# Antibody Fv variants against a Bacillota S1 RNA-binding domain-containing protein

A phenylalanine on a loop, directly after two lysines, marks the site addressed here on an S1 RNA-binding domain-containing protein from Bacillota. The binder was an antibody Fv. All structures and outcomes were computed, not measured, each effect coming from a comparison of predicted interfaces.

Target sequence: MSIEVGNKLKGKVTGIKKFGAFVELPEGKSGLVHISEVADNYVEKVEDHLSVGDEVEVKVLSIADDGKISLSIKKAKDRPR

Starting Fv: VH: QVQLVQSGAEVKKPGSSVKVSCKASGGTIKRLAISWVRQAPGQGLEWMGWILRFWGIENYAQKFQGRVIITADESSNTAYMELNSLKSEDTAVYYCAKYGNESASTFYDEISGGLGIWGQGTMVTVSS VL: DIVLTQTPLSLPVSLGDQASISCRSSQSLLSLDGNNYLHWYLQKPGQSPKLLIYKASNRASGVPDRFSGSGSGTDFTLKISRVEAEDLGVYFCSQDDGDDDGTFGAGTKLELK

Numbering runs sequentially along each chain. Binder residues are marked VH or VL, and unmarked residues belong to the target.

In the starting model, the loop residue Phe19 lay against VH Trp50, Ile57 and Ile111. CDR-H3 covered Phe22 on a neighbouring strand, while aspartates of CDR-L3 met Lys17 and Lys18. CDR-H1 and CDR-H2 reached the region from Ala64 to Ser70, and VH Glu110 formed a salt bridge with Lys68. Each variant was built from and compared with the working design, meaning the best obtained up to that point.

## Variant 1

VH W50M + VH W55A + VL D99W ranked far worse, and no reliable pose was obtained. In CDR-H2, VH Trp50 had rested on Phe19, while VH Trp55 had covered Phe22, Leu32, Lys68, Ile69 and Ser70. Alanine could hardly fill that space. VL Asp99 had engaged Lys17 and Lys18, so several supports were altered at once.

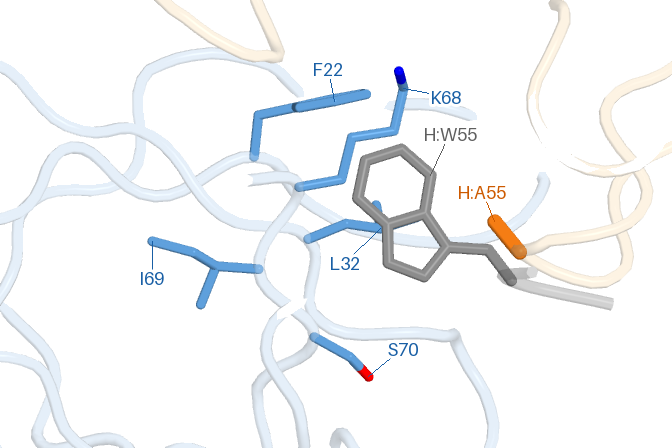
VH W55A is shown with target Phe22, Leu32, Lys68, Ile69 and Ser70, with the old side chain gray, the new one orange and target residues blue. Here and below, any dashes link polar atoms that lie close in one sampled model; a bond that most other predictions lack is treated as absent in the text.

## Variant 2

With VH Y108S + VL D97T, computed binding went down sharply. The model could not place the Fv with confidence. VH Tyr108 in CDR-H3 had lain against Lys17 and Phe22, and VL Asp97 had made a backbone hydrogen bond to Lys17. Losing both a ring and a negative charge beside this lysine was a plausible cause.

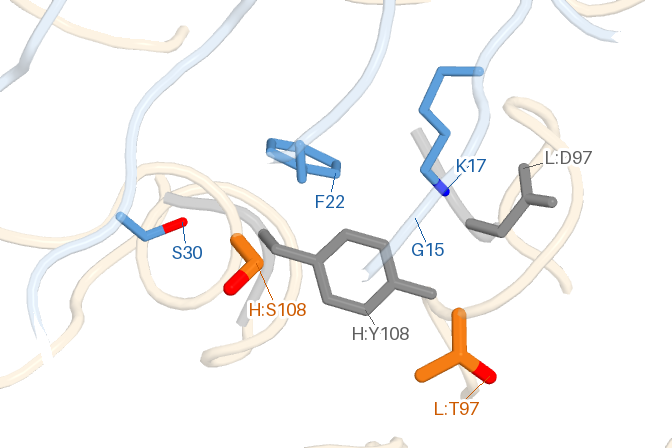
VH Y108S + VL D97T are shown with target Gly15, Lys17, Phe22 and Ser30.

## Variant 3

VH I57Y + VH T106R + VL D99N was predicted to bind worse. VH Tyr57 still touched Phe19, and VH Arg106 only grazed Gly28 and Ser30. VL Asn99 kept the hydrogen bond to the Lys18 backbone but no longer packed against that residue, perhaps for want of a charge. Elsewhere, VH Arg31 lost contacts with Ala64 and Lys68.

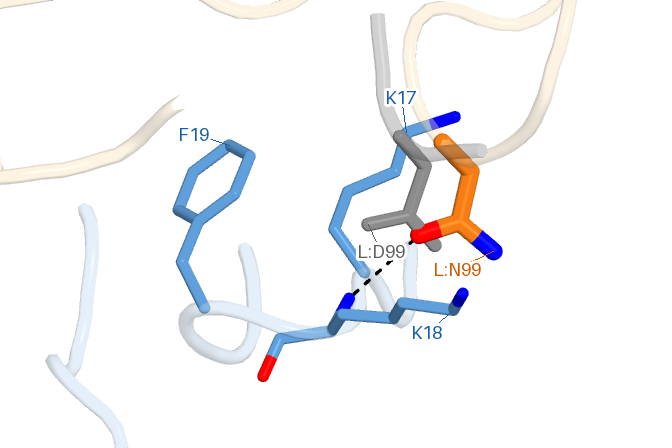
VL D99N is shown with target Lys17, Lys18 and Phe19.

## Variant 4

The modelled interface deteriorated greatly with VH L52R + VL G98D. No dependable pose remained to explain why. VH Leu52 had packed against Lys68, where arginine might bring repulsion between like charges, whereas VL Gly98 had only brushed Phe19.

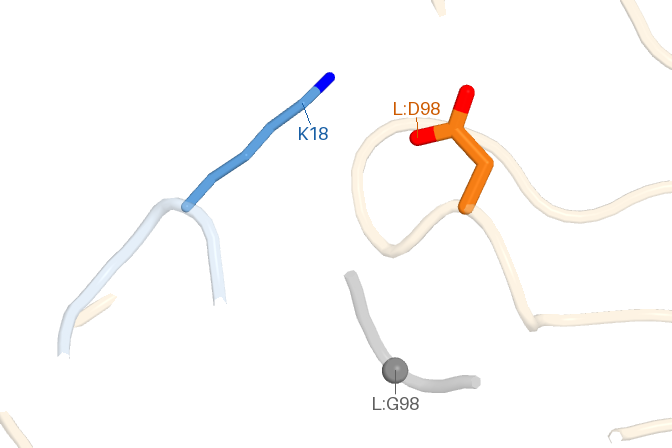
VL G98D is shown with target Lys18, with the variant laid onto the earlier design's pose.

## Variant 5

VH R31K + VH F54W + VH G56S ranked about the same and was not retained. In CDR-H1, VH Lys31 exchanged packing on Asp66 for a salt bridge with Asp65. VH Trp54 met Ala64 and Lys68 as phenylalanine had, so the larger ring found no new partners. VH Ser56 stayed at the margin, near His34.

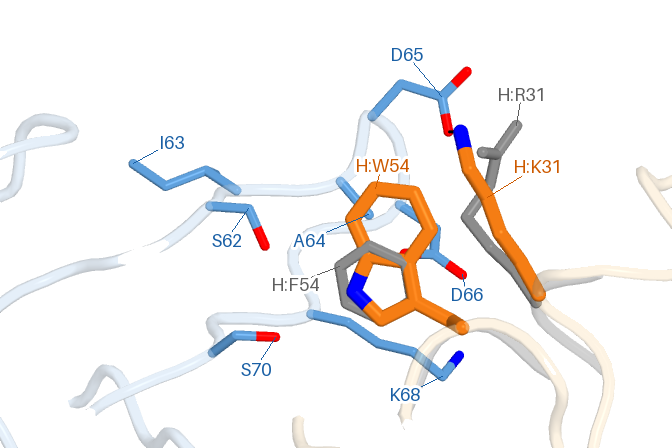
VH F54W + VH R31K are shown with target Ser62 to Asp66, Lys68 and Ser70.

## Variant 6

By the model, VH Y108D + VL D97K + VL D99S was much less likely to bind. Its pose was uncertain. The edits removed the ring that had covered Phe22 and two carboxylates near Lys17 and Lys18. The new VL lysine probably made CDR-L3 a poorer match still for that basic patch.

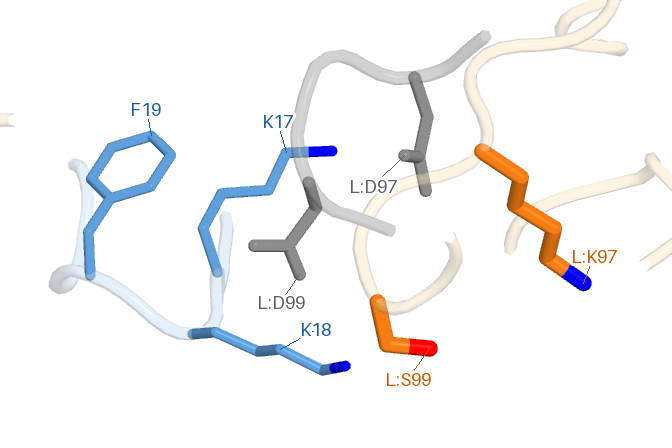
VL D99S + VL D97K are shown with target Lys17, Lys18 and Phe19, with the variant laid onto the earlier design's pose.

## Variant 7

Computed binding was essentially unchanged by VH L52Y + VH F54T, and the starting Fv remained the working design. VH Tyr52 kept the contact with Lys68, but VH Thr54 gave up Ala64 and Lys68, and VH Trp55 lost its hydrogen bond to Ser70. A new contact between VL Leu32 and Val52 may have compensated.

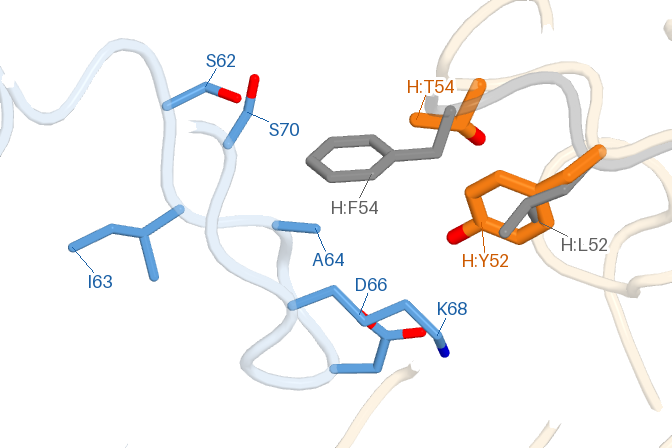
VH F54T + VH L52Y are shown with target Ser62 to Ala64, Asp66, Lys68 and Ser70.

## Variant 8

VH N59T + VL G98I + VL D100L ranked worse. VL Leu100 could pack against Lys18 but could not form the salt bridge that aspartate had made, and VL Asp99 lost its hydrogen bond to the Lys18 backbone. The other two edited positions were peripheral. Weaker polar pairing with this loop probably outweighed the contacts gained elsewhere.

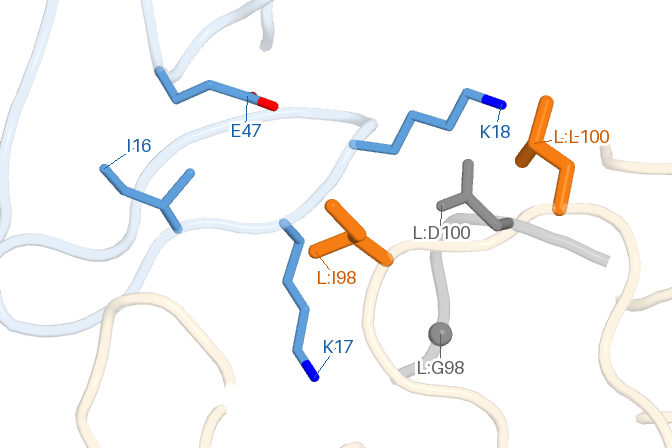
VL D100L + VL G98I are shown with target Ile16, Lys17, Lys18 and Glu47, with the old binder laid onto the new pose.

## Variant 9

For VH Y108F + VL D97E + VL G98D, the modelled interface deteriorated. VH Phe108 kept Phe22 but left Lys17, and the longer VL Glu97 lost the backbone hydrogen bond to that lysine. VH Trp55 also slipped off Ile69 and Ser70. A new salt bridge from VL Asp98 to Lys18 apparently did not offset these losses.

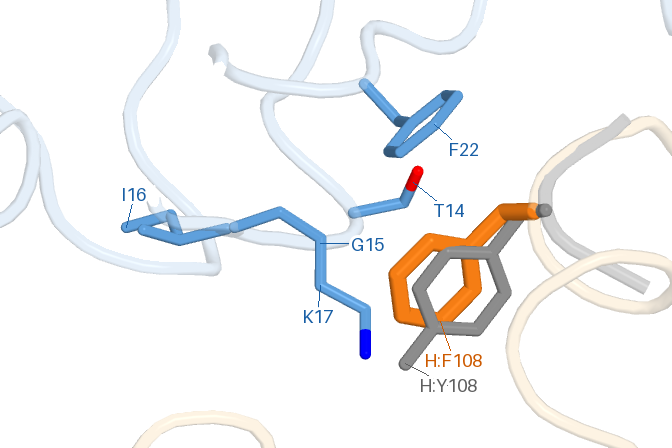
VH Y108F is shown with target Thr14 to Lys17 and Phe22.

## Variant 10

VH R31N + VL G102P was predicted to bind far better and became the working design. The shorter, neutral VH Asn31 hydrogen-bonded to Asp65 while keeping its contacts with Asp66 and Lys68. VH Thr28 also bonded to Asp65, and VH Phe54 gained Ile69 and Ser70, suggesting closer seating. VL Pro102 made no stable target contact but may have stiffened CDR-L3, so neither edit could be credited alone.

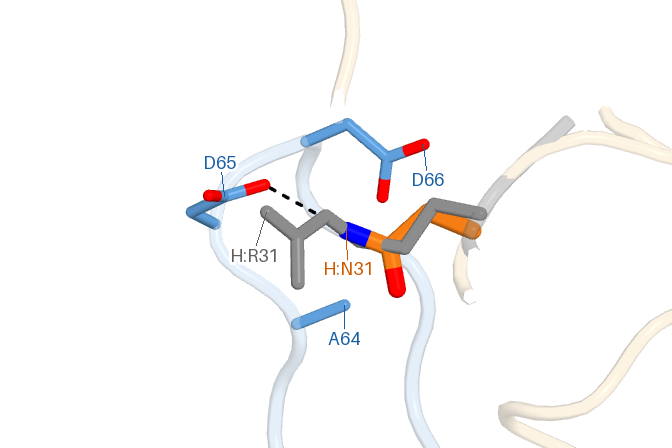
VH R31N is shown with target Ala64, Asp65 and Asp66.

## Variant 11

Computed binding went down with VH T28S + VH N31S + VH F54I. Neither serine kept the hydrogen bond to Asp65. VH Phe54 had spanned Ser62, Ile63, Ala64, Lys68, Ile69 and Ser70, whereas isoleucine reached only Ala64. In this pose, a flat ring seemed to cover the strands better than a branched side chain.

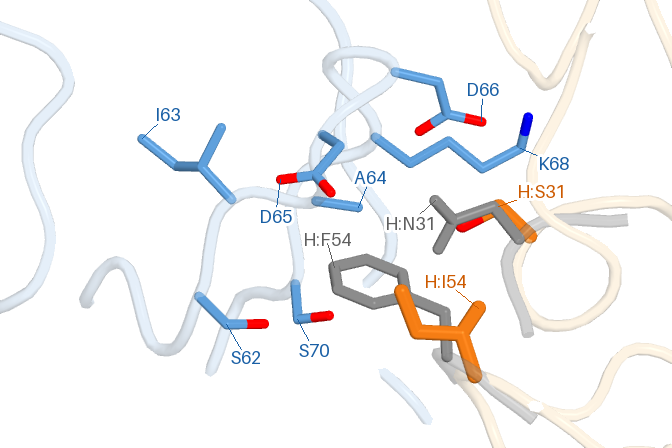
VH F54I + VH N31S are shown with target Ser62 to Asp66, Lys68 and Ser70.

## Variant 12

The modelled interface improved with VH W55Y + VH F107Y + VH Y108F, and all three edits were carried forward. VH Tyr55 reproduced the tryptophan's packing on Leu32, Lys68, Ile69 and Ser70 and its hydrogen bond to the Ile69 backbone. VH Tyr107 kept Phe22 and Lys68, and VH Phe108 kept Phe22 but lost Lys17. These contacts did not explain the gain.

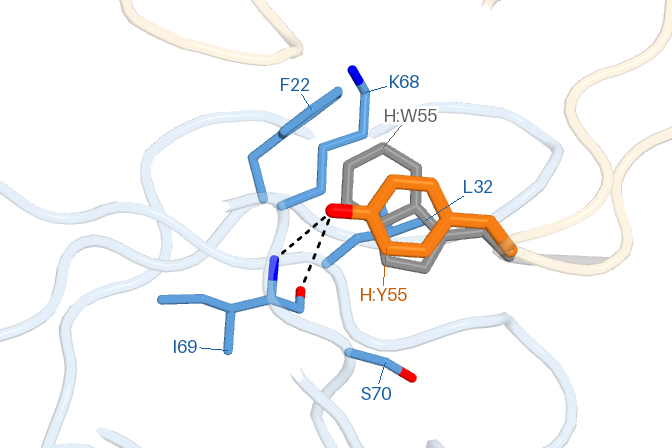
VH W55Y is shown with target Phe22, Leu32, Lys68, Ile69 and Ser70.

## Variant 13

VH N31H + VH F54V + VH T106S ranked far worse. VH Val54 made no lasting contact, vacating the strand surface that phenylalanine had covered, which was the most visible loss. VH His31 shifted from Asp66 to Ala64, and VH Tyr55 lost Lys68. VH residue 106 stayed clear of the target before and after.

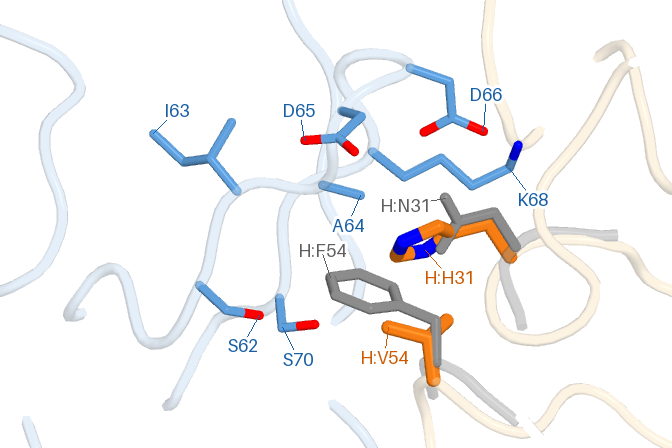
VH F54V + VH N31H are shown with target Ser62 to Asp66, Lys68 and Ser70.

## Variant 14

VH N31T + VH S112T + VL G98M was more likely to bind, by the model, and became the working design. VH Thr31 hydrogen-bonded to Asp66, while VH Thr112 and VL Met98 only skimmed Lys17 and Phe19, respectively. CDR-H3 gained ground: VH Thr106 met Thr14 and Glu24, and VH Tyr107 made a backbone hydrogen bond to Glu24. This wider contact may have outweighed the loss of the salt bridge between VH Glu110 and Lys68.

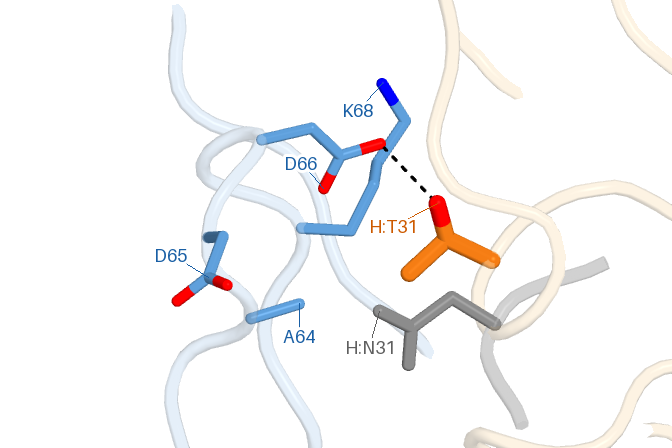
VH N31T is shown with target Ala64, Asp65, Asp66 and Lys68.

## Variant 15

The model predicted worse binding for VH F54H + VL D99E. VL Glu99 preserved the aspartate's contacts with Lys17 and Lys18. The smaller, more polar VH His54 bonded to the Lys68 backbone but lost Ile63 and Ile69, and VH Tyr55 also released Ile69. Reduced nonpolar packing was the likelier cause.

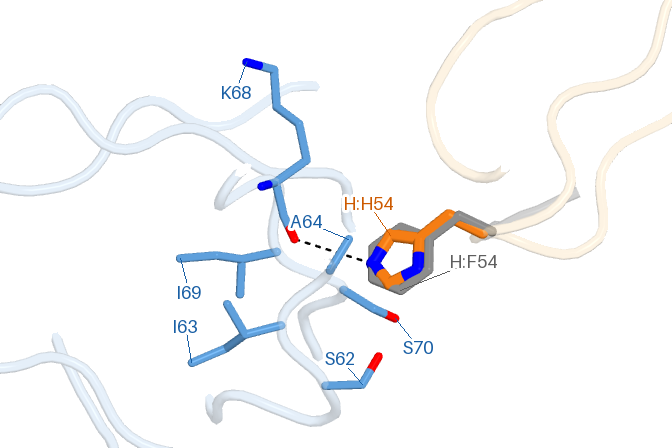
VH F54H is shown with target Ser62 to Ala64 and Lys68 to Ser70.

## Variant 16

With VH Y55N + VH Y107W + VH I111L, computed binding went down. VH Asn55 kept only Leu32, apparently too short to reach Ile69 and Ser70. VH Trp107 spread onto Gly31 and Leu32 but lost the bond to Glu24, and CDR-H3 withdrew from Thr14. VH Leu111 still met Phe22.

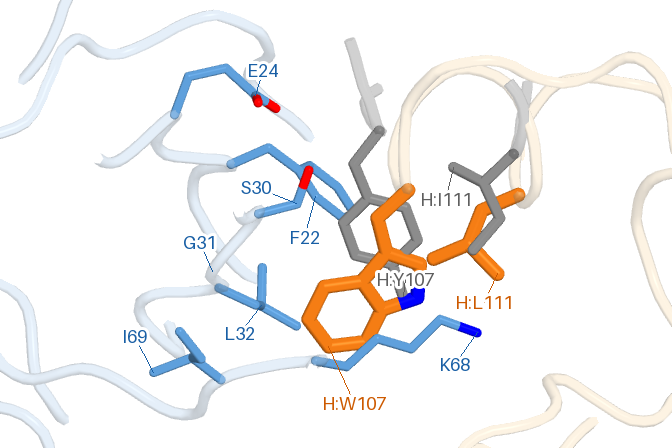
VH Y107W + VH I111L are shown with target Phe22, Glu24, Ser30 to Leu32, Lys68 and Ile69.

## Variant 17

A large deterioration of the modelled interface followed VH F54K + VH F108Y + VL D99K. VH Lys54 replaced broad ring packing with hydrogen bonds to Ser62 and Ser70. VH Tyr108 lost Lys17, and VL Lys99 kept only a backbone hydrogen bond to Lys18. Both new lysines lay near target lysines, so charge repulsion may have contributed.

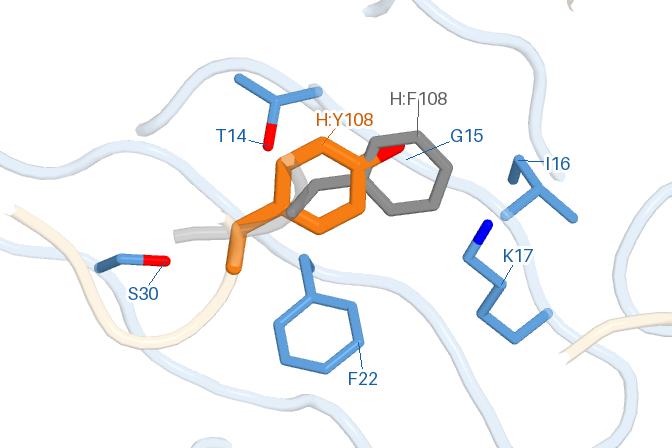
VH F108Y is shown with target Thr14 to Lys17, Phe22 and Ser30.

## Variant 18

VH I57L + VH Y107F + VH F108L ranked worse. VH Leu57 kept Phe19 and added His34, but VH Phe107 lost Ser30 and the bond to Glu24. VH Leu108 retained Phe22 alone, where the ring had also covered Thr14, Gly15 and Lys17. VH Thr106 lost its contacts too, suggesting that CDR-H3 had partly lifted away.

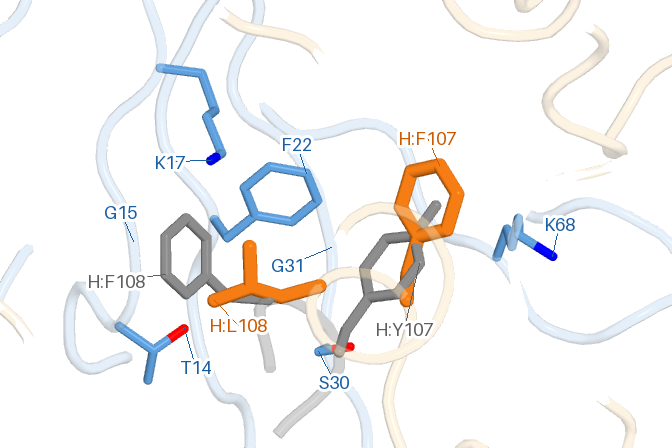
VH F108L + VH Y107F are shown with target Thr14, Gly15, Lys17, Phe22, Ser30, Gly31 and Lys68.

## Final design and requirements of the site

Variant 14 was the best design overall. It ranked far better than the start, with a confidently predicted interface, and carried VH R31T + W55Y + F107Y + Y108F + S112T and VL G98M + G102P.

Final Fv: VH: QVQLVQSGAEVKKPGSSVKVSCKASGGTIKTLAISWVRQAPGQGLEWMGWILRFYGIENYAQKFQGRVIITADESSNTAYMELNSLKSEDTAVYYCAKYGNESASTYFDEITGGLGIWGQGTMVTVSS VL: DIVLTQTPLSLPVSLGDQASISCRSSQSLLSLDGNNYLHWYLQKPGQSPKLLIYKASNRASGVPDRFSGSGSGTDFTLKISRVEAEDLGVYFCSQDDMDDDPTFGAGTKLELK

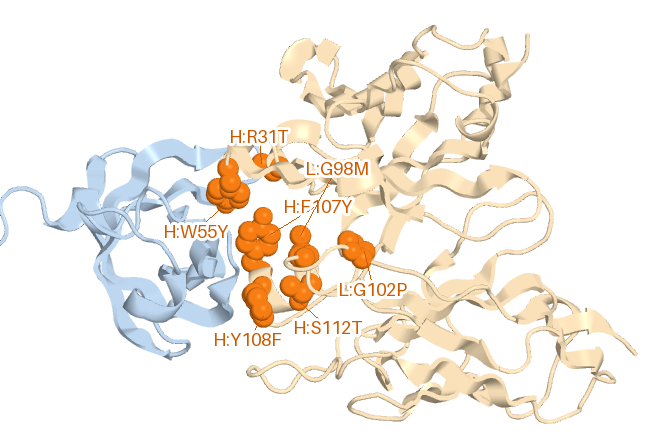
The final complex is shown with the target pale blue, the binder pale orange and side chains that differ from the start as orange spheres.

Because edits always came in groups, preferences at single positions remained inferences. The predictions favored aromatic cover of the strands: VH Phe54 over Ser62 to Ala64 and Lys68 to Ser70, VH Tyr55 over Leu32 and Ile69, and VH Tyr107 and Phe108 around Phe22. Nonpolar VH Trp50 and Ile57 held Phe19. At the edges, the predictions favored a compact, neutral hydrogen-bonding residue at VH 31, asparagine or threonine, facing Asp65 and Asp66, and aspartates at VL 97, 99 and 100 facing Lys17 and Lys18.

The changes to avoid, by these predictions, were removing the rings at VH 55 and 108, replacing VH Phe54 once it had spread across the strands, and taking away acidic groups or adding basic ones near the target lysines. An extra salt bridge was not sufficient: the one between VH Glu110 and Lys68 returned in variants 16, 17 and 18, each of which lost packing on the strands and was predicted to bind worse.